# Supplementary Note: Sequence Variants of a Nanobody Against a DUF211 Domain-Containing Protein

The target is a DUF211 domain-containing protein from Nitrososphaerota; the binder is a nanobody. Residues are numbered sequentially along each chain shown.

Target sequence: MPEGSKIAISKIVFDILKPHIPPLVDFVTEIASVSGLEKVDATIVEVDADTDTVKLVVEGNDINLEKLKEVIKKTGAVIHSIDQVVAVKR

Starting nanobody sequence: QVQLQESGGGLVQAGGSLRLSCAASGTIFSLNTLGWYRQAPGKERELVASINSGGSTKYADSVKGRFTISRDNAKNTVYLQMNSLKPEDTAVYYCAVLENLDPTGYRFELYWGQGTQVTVSS

Predicted starting complex, target first:
């Protein structure tokens, strides 16, 4: 990989549709397994009959987006959209 | 803001013990779930142990019976007692606080410390 001009993701905001189970606290704990994260902030913004809508904000150094998507899917959640990405030059 | 400081890491022979400590400021540990994660070179970060505000604990299968998480809410400190250490326990260990920002359970933030190196020699 080239050095000196690498672009690294430092923040992502997701709109998540999560089943009611597992609880939000356990969802956050599972997301926390992704390397490169320094902060995970999850908020339920709407509760429907079968799902919670969650705003998931992750911050870190060189976030692995594909791994993060994989972990989110493993929880049974669906990524409705990615609302923000912040990238910085290394 | 929340600040976490780990200590107690180092080099130890297989079969030995270490006790990790993590002190926090800017948050109240008694209301929060606390944990320890570790990351070995080239591997994913993994949850090692957690303890919730009610005192219930969880452990990774690889450490059950060897590691014990505990908390001292008066000192705003969480501990990891590591016994019977193995070379595969070699990693950077991170203290984590899962901060509850909403009494109804609708918002959580998770923070990590800087990490402390644990190296277990054979």

Both the structures and the changes in binding described here are computed by a model that judges predicted interfaces; none has been measured.

## 1. L98T and R107Y

Mutant L98T, R107Y; the target binding is predicted to be greatly diminished. The working design therefore remains the starting sequence. Both positions lie in CDR3, the nanobody's third variable loop. In the starting design, binder L98 rests against V25 and V28 on a target helix, while binder R107 forms a salt bridge with target D41 and packs against T43 on a neighbouring strand. With T98 and Y107 in place, the model finds no reliable placement for the binder, so there are no new contacts to compare. A plausible reason is that the pair gives up both greasy surface at 98 and positive charge at 107, but the two edits cannot be separated here.

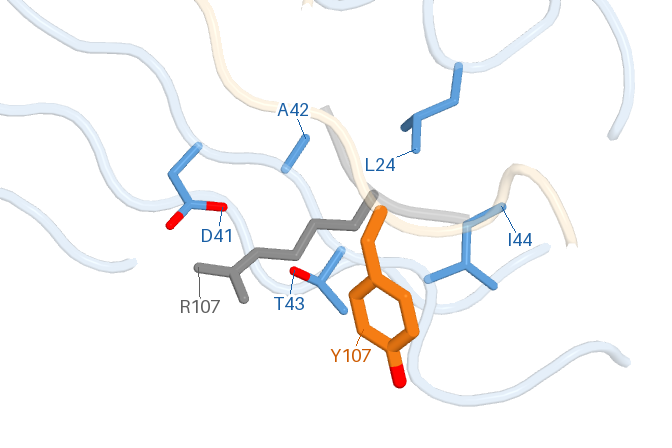
Close-up of R107Y, with the old side chain in gray, the new one in orange and the target's residues, including D41, T43 and I44, in blue. Here and below, any dashes link polar atoms that lie close in one sampled model; the discussion ignores those that don't recur across predictions.

## 2. Y106K

For binding to the target, Y106K is predicted to be beneficial, by a plain margin. K106 is carried forward into the working design. The residue sits in CDR3, alongside the target strand that contains I44. Binder Y106 pairs with I44 backbone to backbone and packs its ring against I44 and V47. K106 keeps the backbone pairing and the packing on I44, but loses the contact with V47. The listed contacts do not explain the gain, since the lysine makes one fewer of them and shows no charged partner. What they do show is that the tyrosine ring is not needed to hold this stretch of loop beside the strand.

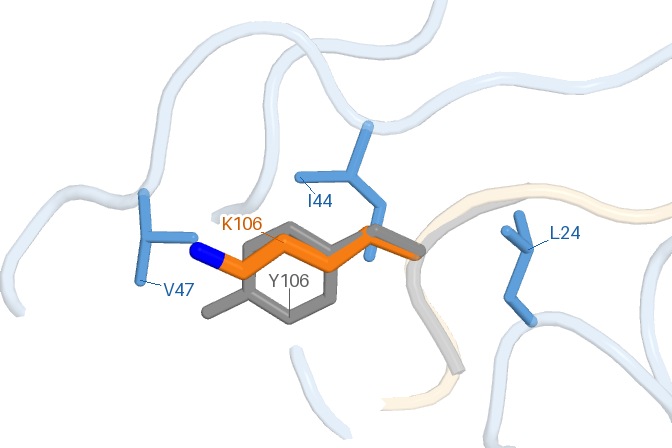
Close-up of Y106K beside target residues L24, I44 and V47.

## 3. L110D

Consider L110D next: it is predicted to hurt binding to the target severely. The working design keeps L110. This CDR3 residue packs against V28 and A32 on the target helix, and its backbone pairs with that of V40 on the strand. With D110, the model no longer arrives at a dependable pose. As the only edit in this variant, D110 accounts for the whole predicted loss. The likely reason is that a charged carboxylate is poorly suited to a place where leucine was covered by nonpolar side chains.

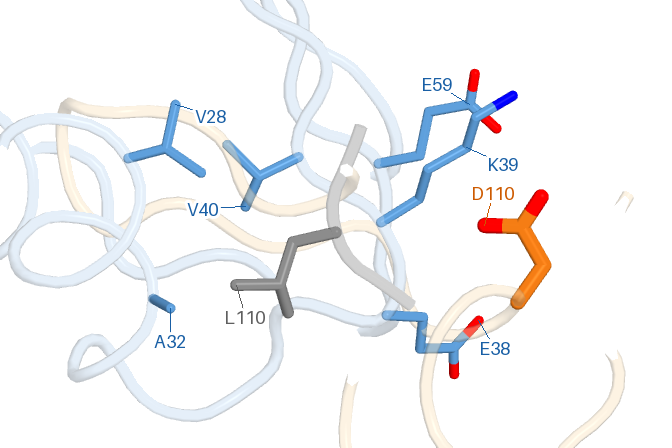
Close-up of L110D, laid onto the earlier design's pose, near target residues V28, A32 and V40.

## 4. F108I and E109R

Mutant F108I, E109R; the target binding is predicted to be greatly enhanced. Both edits enter the working design. They are neighbours in CDR3. Binder F108 packs on target L24 and V25 and pairs through its backbone with A42; I108 keeps all of that and adds V28. Binder E109 has a salt bridge with target K39 but also sits close to D41, which carries the same negative charge. R109 gives up the K39 bridge and forms one with D41 instead. Replacing a repulsion with an attraction at D41 probably helps, though the edits were made together and the share owed to each is unknown.

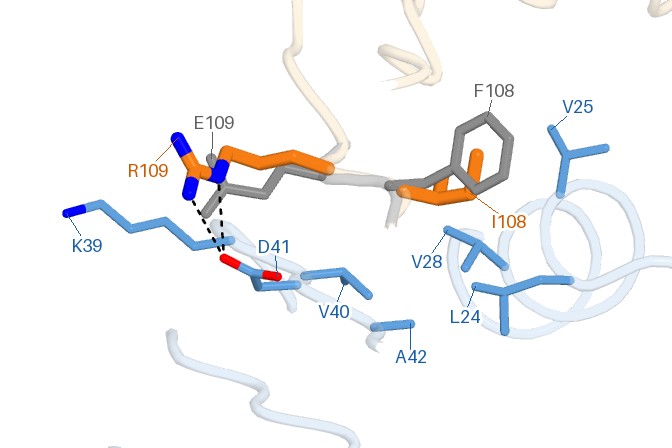
Close-up of F108I and E109R near target residues L24, V25, V28 and D41.

## 5. R107E and R109Y

For binding to the target, R107E with R109Y is predicted to be strongly detrimental. The working design retains both arginines. In it, these CDR3 side chains each form a salt bridge with target D41, and R107 also hydrogen-bonds to T43. After the edits, E107 lies near D41 with a matching negative charge, and Y109 packs on K39 and D41 without any salt bridge. The pair thus removes two attractions to D41 and adds a repulsion, which is a reasonable explanation for the predicted drop, although neither edit is isolated.

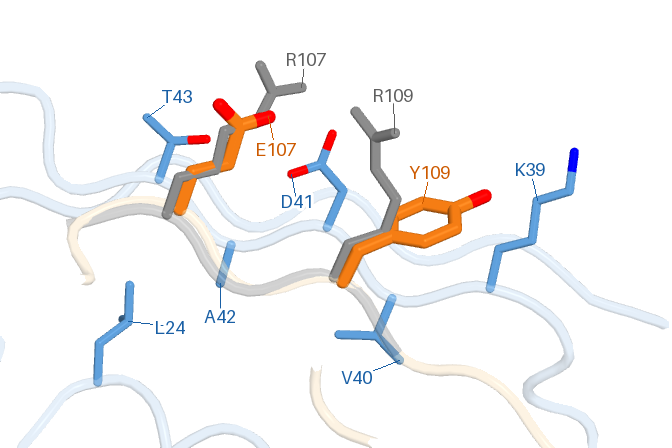
Close-up of R107E and R109Y near target residues K39, D41 and T43.

## 6. R107H

We turn to R107H alone, which is predicted to hurt binding to the target, though less drastically than the double edit in the preceding variant. R107 stays in the working design. The arginine has its salt bridge to target D41 and its hydrogen bond to T43. H107 still hydrogen-bonds to both residues and packs on T43. Elsewhere, binder L110 shifts its packing from A32 and V40 to V28. Because most of the local contacts survive in some form, they do not clearly account for the predicted loss.

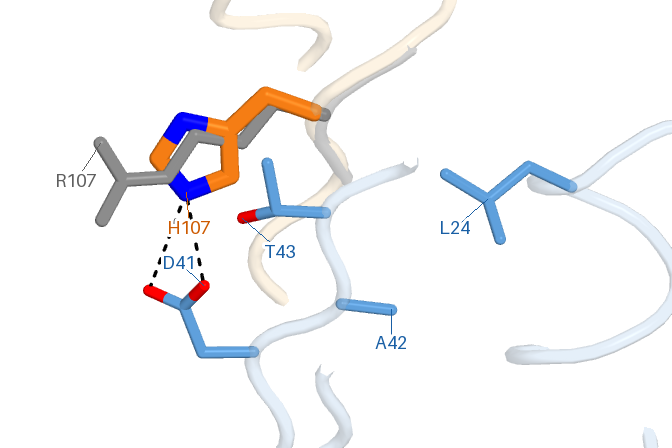
Close-up of R107H near target residues D41, A42 and T43.

## 7. L98H and L110W

Mutant L98H, L110W; the target binding is predicted to be greatly diminished. The working design keeps both leucines. L98 packs on V25, V28 and T29 of the target helix, while L110 packs on A32 and V40 and pairs with V40 through its backbone. Once both CDR3 residues are changed, no trustworthy pose emerges. Histidine is more polar than leucine and tryptophan is much bulkier, so either could disturb a close nonpolar fit; this variant cannot say which matters more.

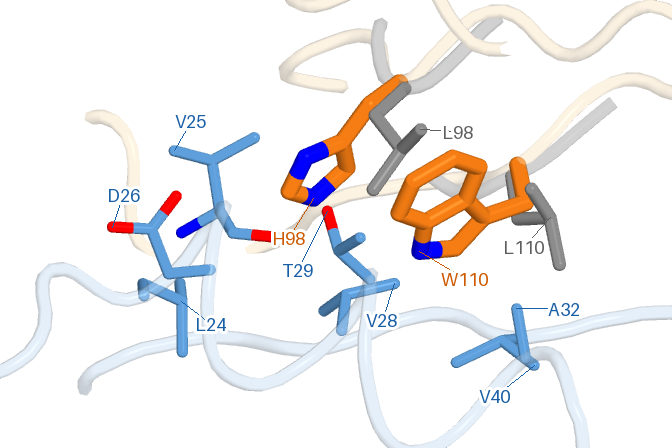
Close-up of L98H and L110W, laid onto the earlier design's pose, near target residues V25, V28, A32 and V40.

## 8. L98E

For binding to the target, L98E is predicted to be strongly detrimental. L98 remains in the working design. Here the CDR3 position is changed on its own, so the predicted loss belongs to this edit. The leucine's packing on target V25, V28 and T29 is replaced by no pose the model can support. The probable cause is the negative charge, which is costly to bury against a mostly nonpolar patch of helix.

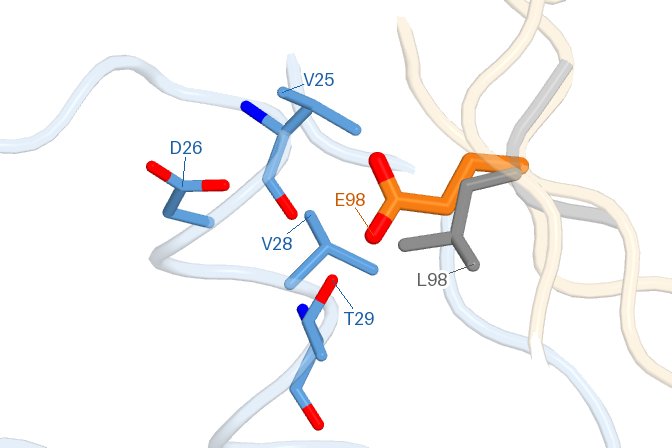
Close-up of L98E, laid onto the earlier design's pose, near target residues V25, V28 and T29.

## 9. L98V and G105A

The next pair is L98V with G105A, and it is predicted to hurt binding to the target severely. Neither edit is kept. Both residues are in CDR3. V98 only grazes target V25 and T29 and no longer reaches V28, whereas the leucine packed on all three. At position 105, glycine and alanine alike make only slight contact with L24 and I44. Binder L47 also loses its packing on T29, and L110 loses its packing on V40. Valine's shorter side chain may leave the helix poorly covered, but a contribution from G105A cannot be excluded.

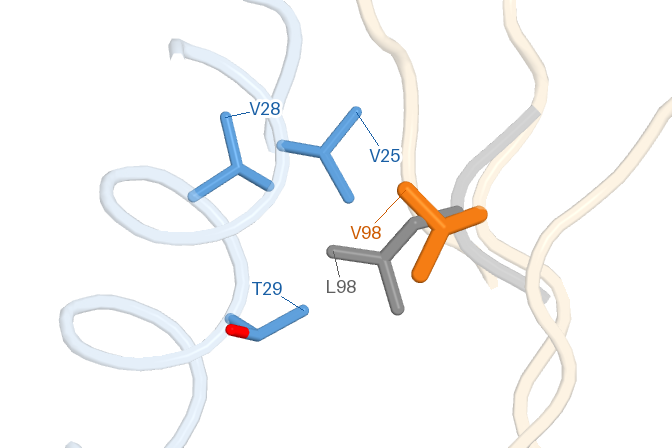
Close-up of L98V near target residues V25, V28 and T29.

## 10. K58R

Mutant K58R; the target binding is predicted to be preserved. With no clear advantage, the edit is not adopted and K58 stays. This residue is in CDR2, the second variable loop, where the lysine forms a salt bridge with target D26. R58 forms one with E30 instead. Both side chains are positively charged and both find an acidic partner, which plausibly explains why the prediction hardly moves.

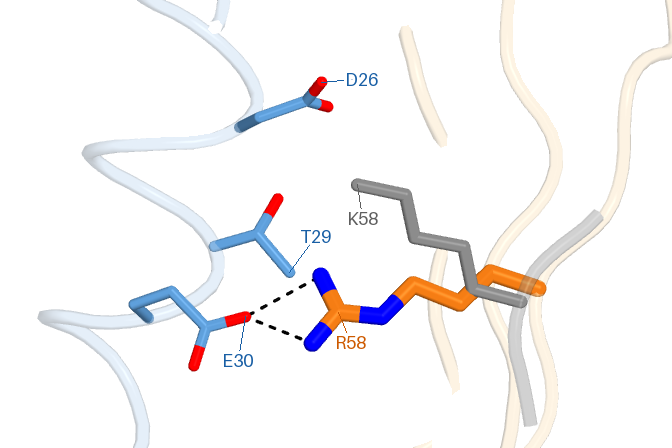
Close-up of K58R near target residues D26, T29 and E30.

## 11. L98F and R107S

For binding to the target, L98F with R107S is predicted to be beneficial, by a plain margin. Both edits join the working design. F98 keeps the leucine's packing on target V25, V28 and T29 and extends it to A32. S107 gives up the salt bridge with D41 but keeps a hydrogen bond to T43. Binder L47 loses its contact with T29. The larger aromatic surface on the helix may compensate for the lost charge pairing, though the edits are not separated. R109 still bridges to D41, so that acidic residue is not left unpaired.

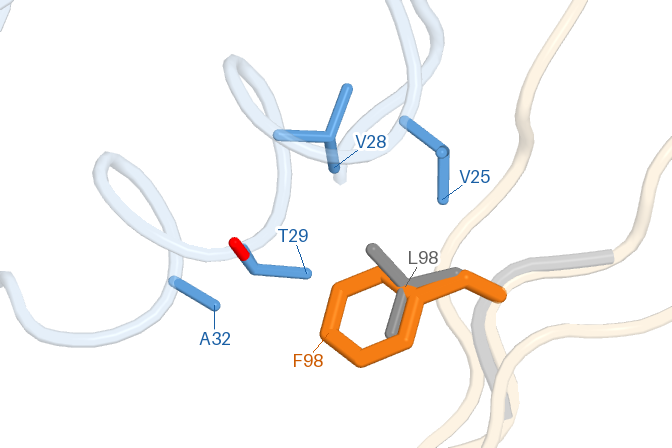
Close-up of L98F near target residues V25, V28, T29 and A32.

## 12. K106T and R109E

Now take K106T together with R109E: the pair is predicted to hurt binding to the target severely. The working design keeps K106 and R109. T106 preserves what K106 had, namely the backbone pairing with target I44 and packing on the same residue. The visible change is at 109, where a salt bridge with D41 gives way to a glutamate of like charge close by. That reversal is the likelier source of the predicted loss, but K106T was not tried alone.

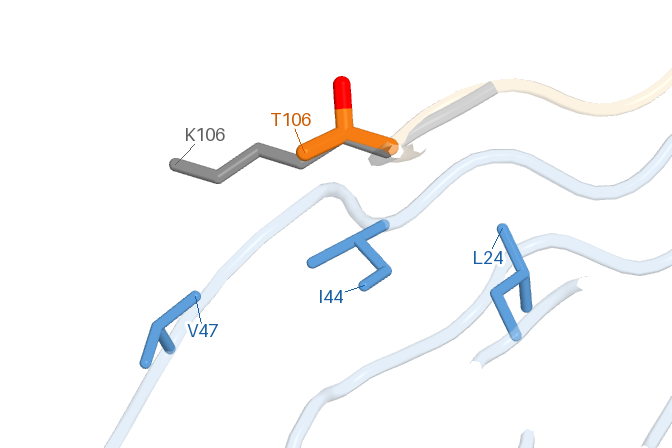
Close-up of K106T near target residues L24, I44 and V47.

## 13. G105N and I108Q

Mutant G105N, I108Q; the target binding is predicted to be greatly diminished. G105 and I108 both stay. In the working design, G105 lightly touches target L24 and I44, while I108 packs on L24, V25 and V28 and pairs with A42 through its backbone. The double variant yields no convincing pose. Glutamine's polar end is a poor match for those three nonpolar residues, which may contribute, but asparagine at 105 could also be responsible.

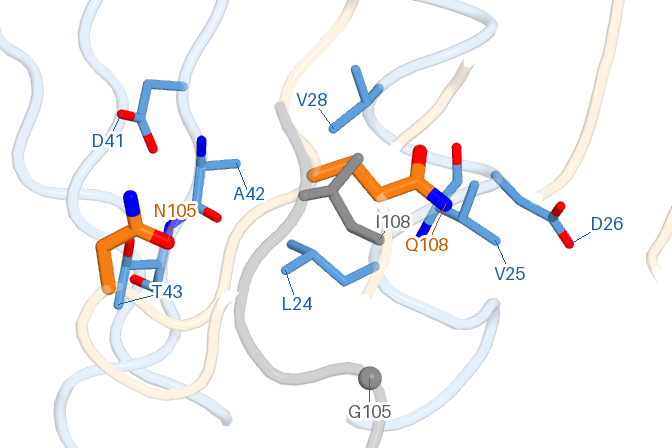
Close-up of G105N and I108Q, laid onto the earlier design's pose, near target residues L24, V25, V28 and A42.

## 14. F98S and S107V

For binding to the target, F98S with S107V is predicted to be strongly detrimental. The working design keeps F98 and S107. The phenylalanine covers target V25, V28, T29 and A32, and S107 hydrogen-bonds to T43. With both changed, the model offers no pose worth trusting. Serine is too small and polar to replace the aromatic packing, and valine's side chain cannot hydrogen-bond to T43; either loss, or both, may underlie the result.

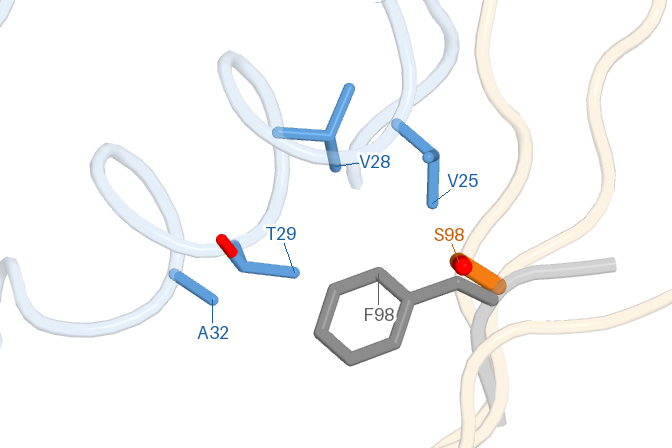
Close-up of F98S, laid onto the earlier design's pose, near target residues V25, V28, T29 and A32.

## 15. R109S

R109S is a single edit in CDR3, and it is predicted to hurt binding to the target, by a plain rather than a large margin. R109 is retained. The arginine's salt bridge with target D41 becomes a hydrogen bond from S109 to the same residue. The contact survives without its opposite charge, which probably makes it weaker.

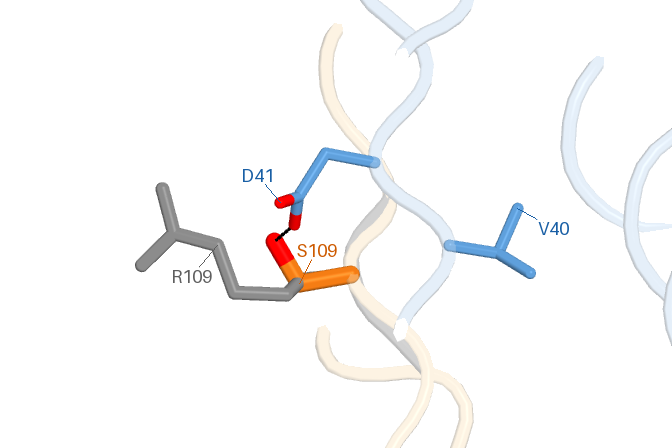
Close-up of R109S near target residues V40 and D41.

## 16. I108D

Mutant I108D; the target binding is predicted to be greatly diminished. The working design keeps I108. The isoleucine packs on target L24, V25 and V28, with its backbone paired to A42. D108 leaves the model without a reliable pose. Since nothing else was changed, the loss is attributable to this edit, most likely because a charged side chain is unfavourable among those nonpolar residues.

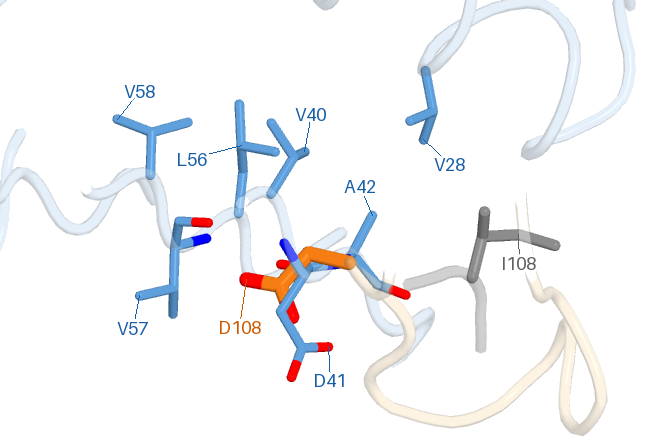
Close-up of I108D, laid onto the earlier design's pose, near target residues V28, D41 and A42.

## The final design

The best design overall carries L98F, Y106K, R107S, F108I and E109R relative to the starting sequence. Its binding is predicted to be far better than that of the start, and its modelled interface is a confident one.

Final nanobody sequence: QVQLQESGGGLVQAGGSLRLSCAASGTIFSLNTLGWYRQAPGKERELVASINSGGSTKYADSVKGRFTISRDNAKNTVYLQMNSLKPEDTAVYYCAVFENLDPTGKSIRLYWGQGTQVTVSS

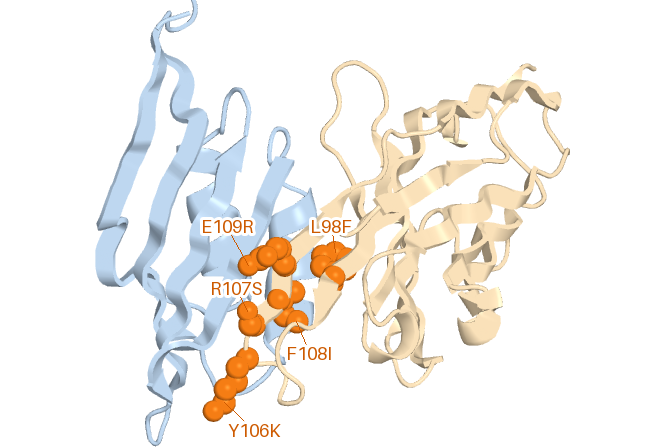
The whole final complex, with the target in pale blue, the binder in pale orange and the side chains that differ from the start as orange spheres.

## What this target wants from a binder

The predictions favor a CDR3 that presents nonpolar side chains to the target helix and a positive charge to D41 on the adjacent strand. Position 98 faces V25, V28, T29 and A32 and appears to want a large nonpolar side chain: phenylalanine is in the best design, leucine served before it, and glutamate alone was severely unfavorable. Threonine, histidine, valine and serine also did badly there, though always alongside a second edit.

Position 108 calls for a nonpolar side chain against L24, V25 and V28. Isoleucine is favored and aspartate is strongly disfavored; glutamine was seen only in a losing pair. Position 110 is best left as leucine, since aspartate alone was very damaging and tryptophan failed in combination with L98H.

Position 109 favors arginine, which pairs with D41. Serine alone was worse, and both variants that put glutamate or tyrosine there fared far worse, each with a partner edit. Position 107 is less settled. Serine works alongside F98, histidine was unfavorable in place of arginine, and glutamate brought a like charge near D41 in a losing pair. At 106, lysine is preferred to tyrosine for reasons the contacts do not reveal. Glycine at 105 is the cautious choice, because both replacements appeared in losing pairs.

In CDR2, position 58 needs a positive charge, and lysine and arginine look equivalent. Framework residues Y37 and W112 also touch the helix around A32, but neither was varied, so their importance remains untested. Above all, the predictions advise against placing acidic side chains in the nonpolar CDR3 positions or close to D41.